# Substitutions in a nanobody against an archaeal acetolactate synthase

The target, acetolactate synthase from a Nitrososphaerales archaeon (possibly a single domain): MAVTQISVFVENKPGRFAEISTRLERAKVKTLAFCIADAGDFGIIRLVVNRPELATKALKGFAESSIHVIATSITKKFSVSKIAVLLRSKKINIDYAYTSTKPIGGNPTLILRVDDIARTEKALKEKGAKVLVQEDLS

The starting nanobody: QVQLQESGGGLVQAGGSLRLSCAASGNFDSGAPMGWYRQAPGKEREFVAAIFGRDRTRYADSVKGRFTISRDNAKNTVYLQMNSLKPEDTAVYYCASLDTRYWGQGTQVTVSS

Predicted complex (target, then binder):
Amino acid sequence: MAVTQISVFVENKPGRFAEISTRLERAKVKTLAFCIADAGDFGIIRLVVNRPELATKALKGFAESSIHVIATSITKKFSVSKIAVLLRSKKINIDYAYTSTKPIGGNPTLILRVDDIARTEKALKEKGAKVLVQEDLS
Amino acid sequence: QVQLQESGGGLVQAGGSLRLSCAASGNFDSGAPMGWYRQAPGKEREFVAAIFGRDRTRYADSVKGRFTISRDNAKNTVYLQMNSLKPEDTAVYYCASLDTRYWGQGTQVTVSS
């Protein structure tokens, strides 16, 4: 099961991230990785959480969608640059990337939005990189 | 790879209507936020309309009340219904994936007076 990212689309005004964070905390949802992006007319808050179904319920009322992302461990053998070079060699496009807030399973985790989830998983696993699944985040 | 293809453009007289379509293919989430932008000759590309989540839409003030954005998730297609067209609506119209910033190639809309 590929890792789920929840994208929340918010007005560019103060307090929206605080509200989202508070709702997730009250629902006992742990945020493992996030980033905030500017889409001009609105902001995008991207979240990787331990319980995506609970997060979706907690965020009712917001405009949100869910997509699949790659979560792979950053190690000495698999640095960010080595991961990027591998994906380039397979002609896999990276739309964006961010990292976990804390190590997962002892390692920083790179979150990747890619154009081909299945090919990316295969390429990483064939080289021995650790690719997390949603169950690894509970 | 995500590919976006616009269609439905053409020549129309002022006061007329057109419906633009944007078909998405490749690794594309059907709920992804989508938008329409346009660019007239010699001008900057400008926002027209966006749809995100299941029920949220936004429109530029210049098109509010005349244009309607909608989507058909089963077909991975986003539509722009354009009514009461004016010559100032003449532009190349681009479909965009707002989350990943992919763009289509554009479709020409020309509104004659």
């Amino acid at each position: 099961m590929a890792v789920t990212q929840i994208s929340v689309f918010v007005e560019n005004k103060p307090g929206r991230f605080a509200e989202i964070s508070t709702r997730l905390e009250r629902a006992k949802v742990k945020t493992l990785a996030f980033c905030i992006a500017d889409a001009g007319d609105f902001g995008i808050i991207r979240l990787v959480v331990n319980r995506p179904e609970l997060a979706t319920k907690a965020l009712k009322g917001f405009a949100e969608s869910s997509i699949h992302v790659i979560a792979t461990s950053i190690t000495k053998k698999f640095s960010v640059s080595k991961i990027a070079v591998l994906l380039r060699s397979k002609k896999i496009n990276i739309d964006y990337a961010y990292t976990s807030t804390k190590p997962i399973g002892g390692n920083p985790t790179l979150i990747l939005r890619v154009d081909d989830i299945a090919r990316t998983e295969k390429a990483l696993k064939e080289k021995g990189a650790k690719v997390l699944v949603q169950e690894d985040l509970s | 790879q995500v590919q976006l293809q616009e269609s439905g453009g053409g020549l129309v007289q002022a006061g007329g209507s057109l419906r633009l379509s944007c078909a998405a293919s490749g690794n594309f989430d059907s709920g992804a936020p989508m938008g329409w932008y346009r660019q007239a000759p010699g001008k900057e590309r400008e926002f027209v309309a966006a749809i995100f989540g299941r029920d949220r839409t936004r429109y530029a003030d210049s098109v509010k009340g005349r244009f309607t954005i909608s989507r058909d998730n089963a077909k991975n297609t986003v539509y722009l219904q354009m009514n009461s067209l004016k010559p100032e609506d003449t532009a190349v119209y681009y479909c965009a994936s707002l989350d990943t910033r992919y763009w289509g190639q554009g479709t020409q809309v020309t509104v004659s007076s």

The site lay mainly on the target's strands and adjoining loops, with aromatic F9 and F42 among charged residues such as R46, E64, D95 and R113. The starting nanobody approached it with all three CDRs. Every structure and binding effect here was predicted by computation, not measured.

Numbering is sequential along each chain rather than by an antibody scheme. Each mutant was built on, and compared with, the best design so far, the incumbent.

## 1. R58N and D99L

The R58N (CDR2) and D99L (CDR3) pair compromised predicted affinity. The mutant could not be placed reliably. R58 had only grazed the target, whereas D99 had formed a salt bridge with target R46. Leucine cannot pair with arginine that way, making D99L the likelier cause.

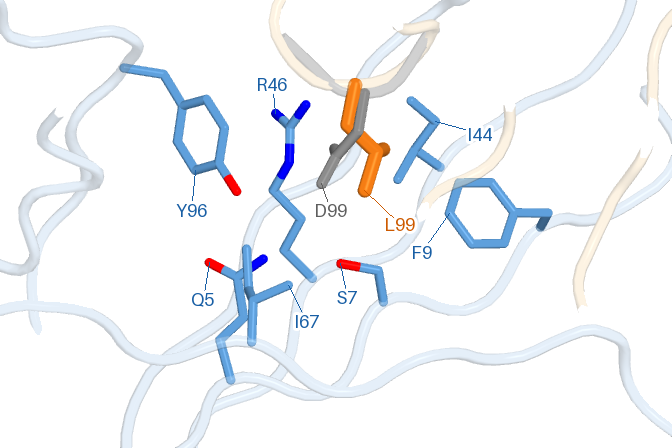
D99L laid onto the earlier pose near target S7, R46 and Y96, with the old side chain gray, the new one orange and target residues blue. The close-ups each come from a single predicted structure, whose polar contacts are dashed; the text follows the consensus of the predictions, so the two can differ.

## 2. P33M and L98W

According to the model, P33M (CDR1) with L98W (CDR3) decreased binding. P33 had rested against target F9, and L98 against target F42. Both replacements were larger and may have crowded these aromatic rings, but no dependable pose emerged to check.

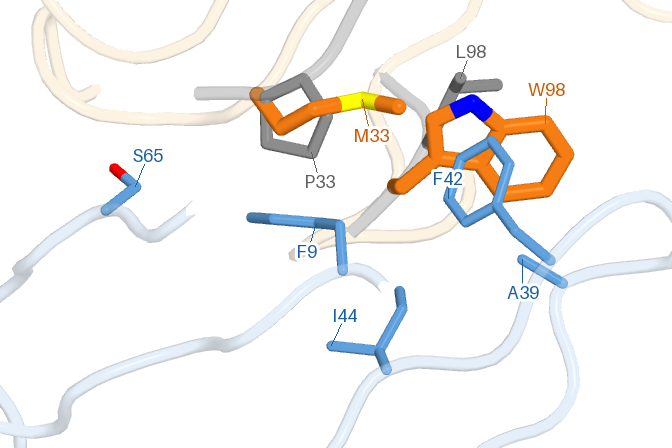
L98W and P33M near target F9, F42 and I44.

## 3. P33A and D55N

From what the model said, P33A (CDR1) with D55N (CDR2) likely enhanced binding greatly. A33 kept the contact with target F9 and added a backbone hydrogen bond to target S65, perhaps helped by the amide hydrogen that proline lacks. Binder D29 and G53 gained hydrogen bonds to target H68 and E64, respectively, although a few other contacts lapsed.

Position 55 had no steady contact either way, which points to P33A without isolating it. This mutant became the incumbent.

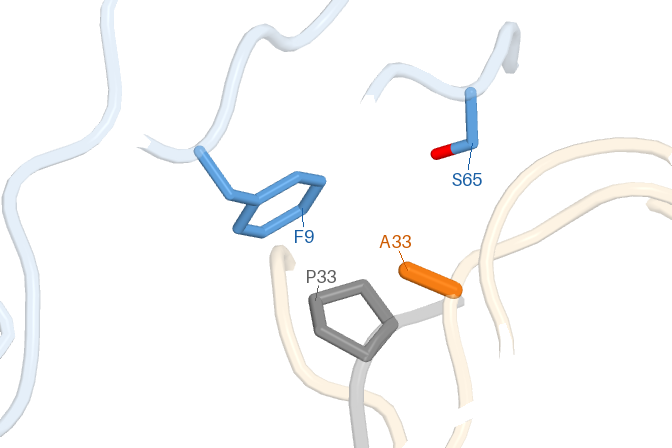
P33A beside target F9 and S65.

## 4. L98I and D99Q

The CDR3 substitutions L98I and D99Q severely compromised predicted affinity, leaving the pose uncertain. L98 had lain against target F9 and F42. D99 had been hydrogen-bonded to target Q5, S7 and Y96, besides pairing with R46. Glutamine is longer and uncharged, so it probably suited that network poorly; isoleucine's earlier branching may also have mattered.

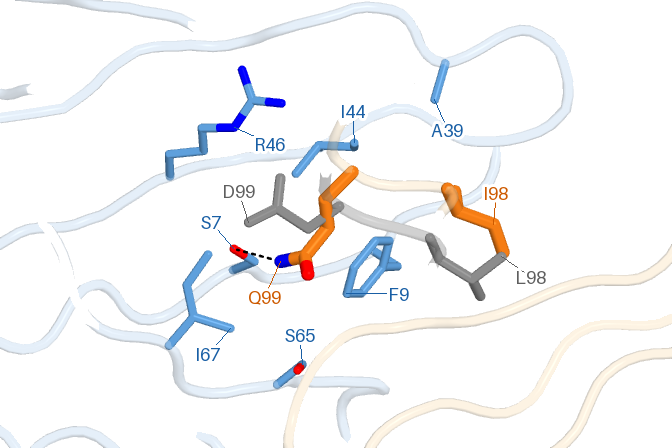
D99Q and L98I near target S7, F9 and R46.

## 5. A32L and Y102F

In the model, A32L (CDR1) with Y102F (CDR3) decreased binding. L32 reached target I67, which alanine had only brushed. However, F102 lacked the hydroxyl that had bonded to target D95, and binder D29 lost a hydrogen bond to target H68. Those losses apparently outweighed the added packing.

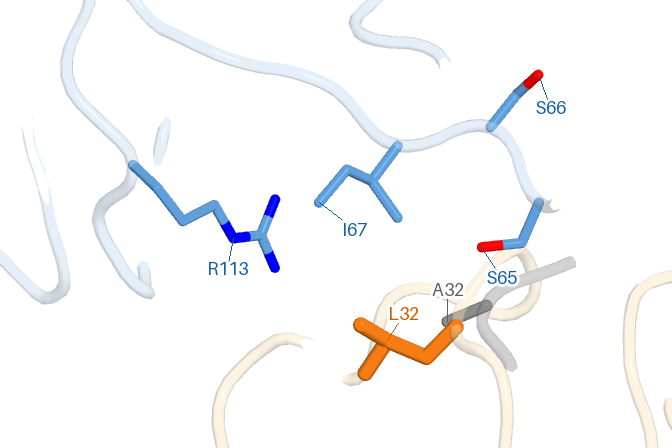
A32L near target S65, S66 and I67.

## 6. F52W and Y102S

F52W (CDR2) with Y102S (CDR3) likely diminished binding sharply, by the model's account. No trustworthy pose remained. F52 had fitted against target F9 and A63, where an indole may be too bulky, and serine was probably too short to inherit Y102's bond to target D95.

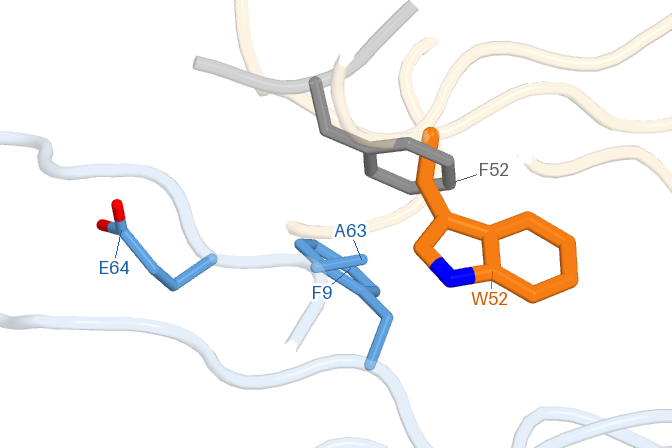
F52W near target F9, A63 and E64.

## 7. D99N and T100V

The CDR3 pair D99N and T100V badly compromised predicted affinity, and the model could not settle on a pose. Both substitutions roughly preserved shape. Asparagine removed the charge facing target R46, and valine removed a hydroxyl from the residue touching target R113. I suspect the lost charge mattered more, though the pair cannot prove it.

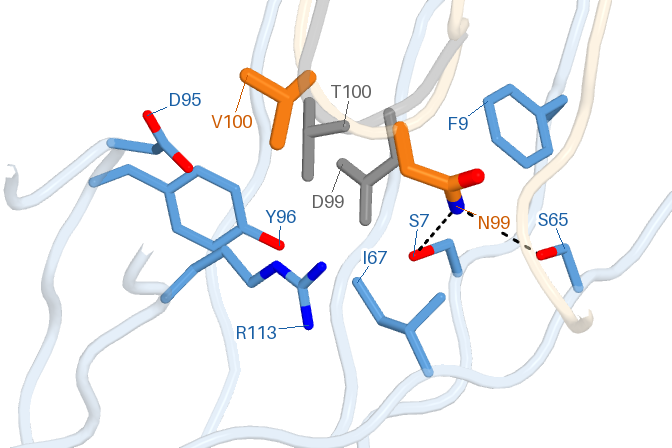
D99N and T100V near target S7, Y96 and R113.

## 8. G53S

According to the model, G53S in CDR2 increased binding. Glycine had held target E64 through a backbone-to-backbone hydrogen bond. Serine kept it, lay against E64 and added bonds to both its backbone and side chain. As the sole substitution, it earned the credit, plausibly through its small hydrogen-bonding side chain. This became the incumbent.

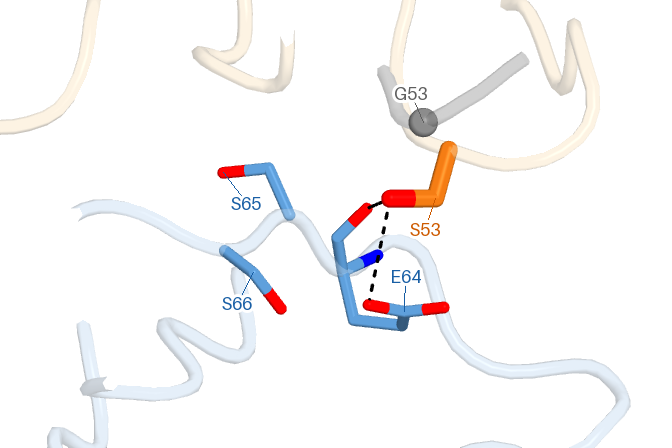
G53S beside target E64, S65 and S66.

## 9. A32E and L98M

The model indicated that A32E (CDR1) with L98M (CDR3) likely enhanced binding. E32 reached target I67, while M98 retained leucine's contacts with target F9 and F42, perhaps fitting better through its flexibility. Binder D99 gained contact with target F9 but lost its bond to target Q5. The two contributions could not be separated, and both substitutions entered the incumbent.

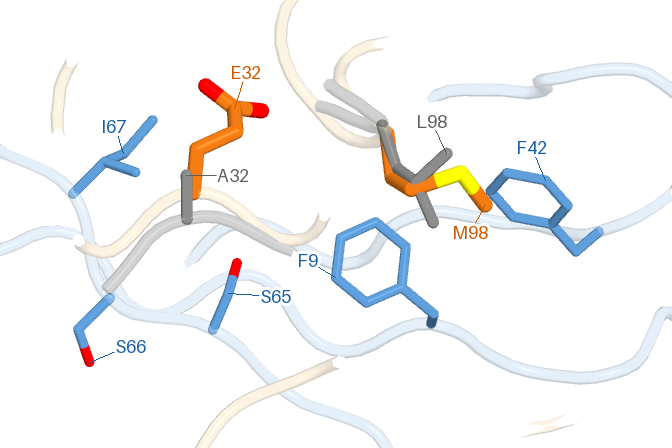
L98M and A32E near target F9, F42 and I67.

## 10. D29E and G31L

The CDR1 substitutions D29E and G31L compromised predicted affinity. E29 preserved the salt bridge with target R113 and the bond to target H68's backbone, but lost the bond to its side chain, suggesting that aspartate's length fitted better. L31, like glycine, only skimmed the target.

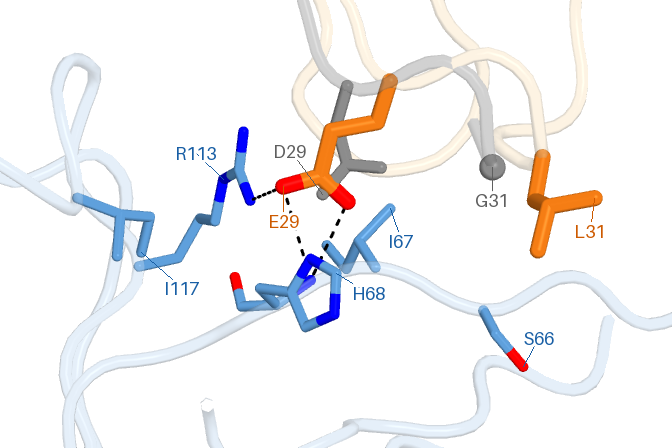
D29E and G31L near target I67, H68 and R113.

## 11. N27K and G31L

In the model, N27K with G31L, both in CDR1, decreased binding. K27 touched target D116 as asparagine had, without forming a salt bridge, and L31 again found no real contact. The contacts did not explain the decline; replacing glycine may have strained the loop.

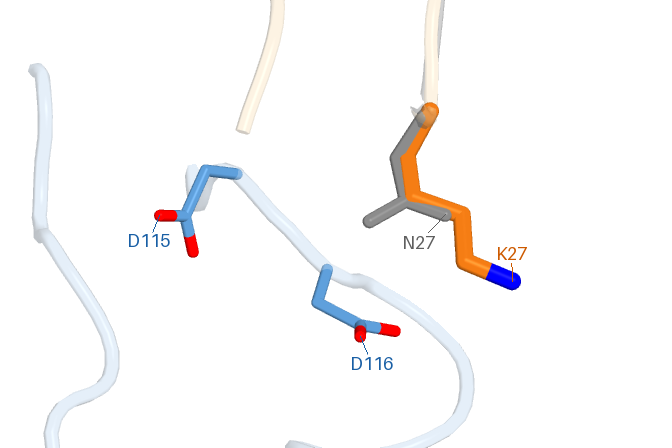
N27K near target D115 and D116.

## 12. G31M and R54S

From the model, G31M (CDR1) with R54S (CDR2) likely diminished binding greatly. The mutant had no reliable placement. G31 had offered little contact to lose, but R54 had formed a salt bridge with target E64, which serine could not replace. Either substitution could have contributed.

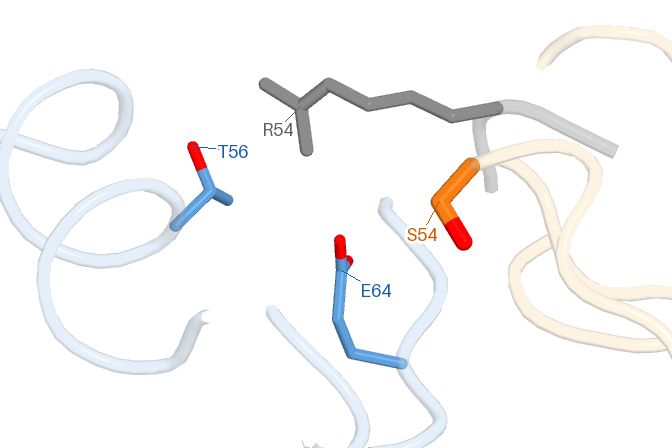
R54S laid onto the earlier pose near target T56 and E64.

## 13. D29R and R54Q

The D29R (CDR1) and R54Q (CDR2) pair severely compromised predicted affinity. R29 lost the hydrogen bonds to target H68 and put a positive charge beside target R113, formerly its salt-bridge partner. Q54 let go of target E64. Binder E32 picked up R113, but that apparently could not offset two broken charge pairs.

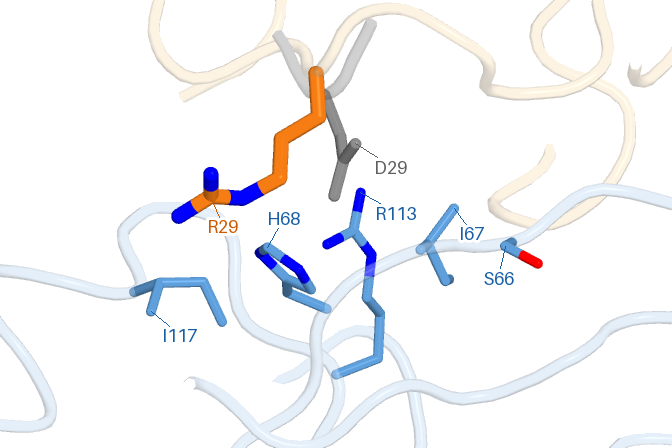
D29R near target I67, H68 and R113.

## 14. A33D and R56Y

According to the model, A33D (CDR1) with R56Y (CDR2) greatly decreased binding. R56 had hydrogen-bonded to the backbone of target G61 and F62, whereas tyrosine only grazed F62. D33 bonded to target S65 but placed a carboxylate against target F9, probably an unfavorable setting. Binder D29 also lost some of its hold on target I67 and H68.

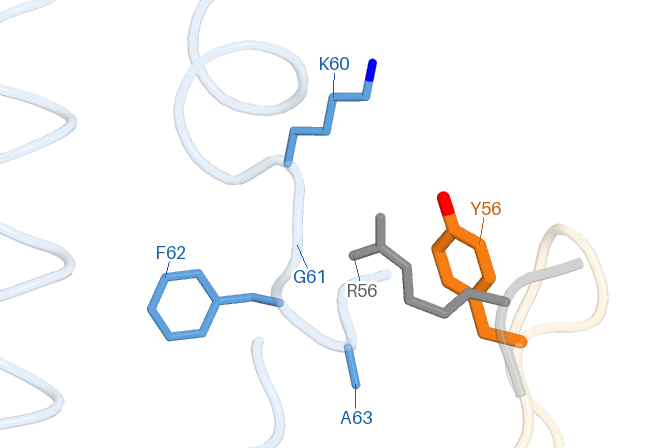
R56Y near target G61, F62 and A63.

## 15. F52R and D99E

The model suggested that F52R (CDR2) with D99E (CDR3) likely diminished binding steeply, and it gave no credible pose. Arginine replaced an aromatic ring that had lain against target F9, A63 and E64. Glutamate kept the charge facing target R46, but its extra methylene may have disrupted the close fit with target S7 and Y96.

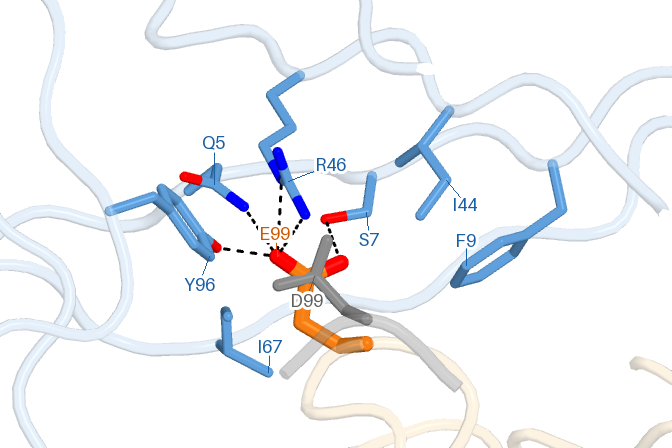
D99E near target S7, R46 and Y96.

## 16. G31Y and Y102F

The G31Y (CDR1) and Y102F (CDR3) pair heavily compromised predicted affinity. Y31 made only glancing contact, and F102 lost both the hydrogen bond and the packing with target D95. As in the earlier Y102F mutant, binder D29 also lost a bond to target H68.

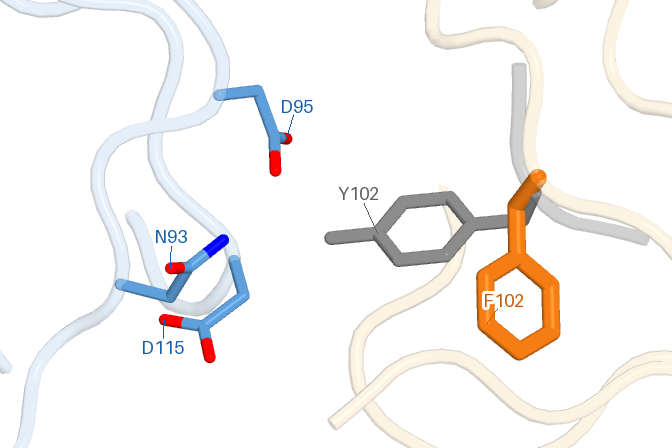
Y102F near target N93, D95 and D115.

## What the predictions favor

The best design was mutant 9, carrying A32E, P33A, G53S, D55N and L98M. It had a confidently modelled interface and was predicted to bind far better than the start.

Its sequence: QVQLQESGGGLVQAGGSLRLSCAASGNFDSGEAMGWYRQAPGKEREFVAAIFSRNRTRYADSVKGRFTISRDNAKNTVYLQMNSLKPEDTAVYYCASMDTRYWGQGTQVTVSS

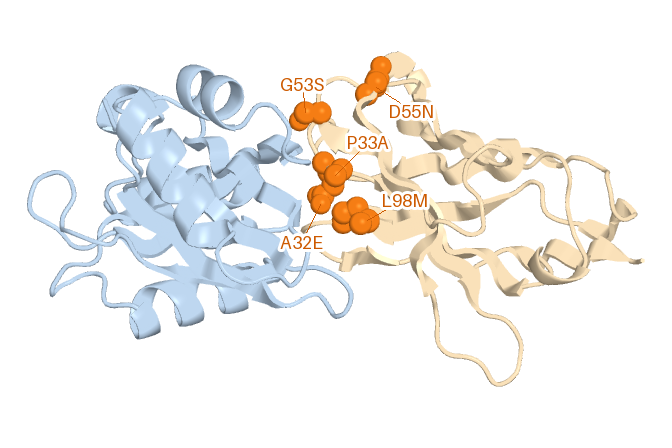
The final complex, with the target pale blue, the binder pale orange and side chains differing from the start as orange spheres.

The predictions favored a snug nonpolar group around target F9: a small alanine at binder position 33, phenylalanine at 52 and a flexible methionine at 98, which also met target F42. Binder E32 added packing with target I67.

Around that group, they favored matched polar partners. Binder D99 paired with target R46 and bonded to S7 and Y96, while binder D29 engaged target H68 and R113. Binder S53 and R54 held target E64, binder R56 bonded to the target backbone at G61 and F62, and the hydroxyl of binder Y102 reached target D95.

The changes to avoid were replacing D99, even conservatively, putting bulk at 31 or 33, placing a positive charge at 29, and giving up F52, the arginines at 54 and 56, or the hydroxyl-bearing ring at 102. Only G53S was tested alone, so the other preferences remain inferences from paired substitutions and modelled contacts.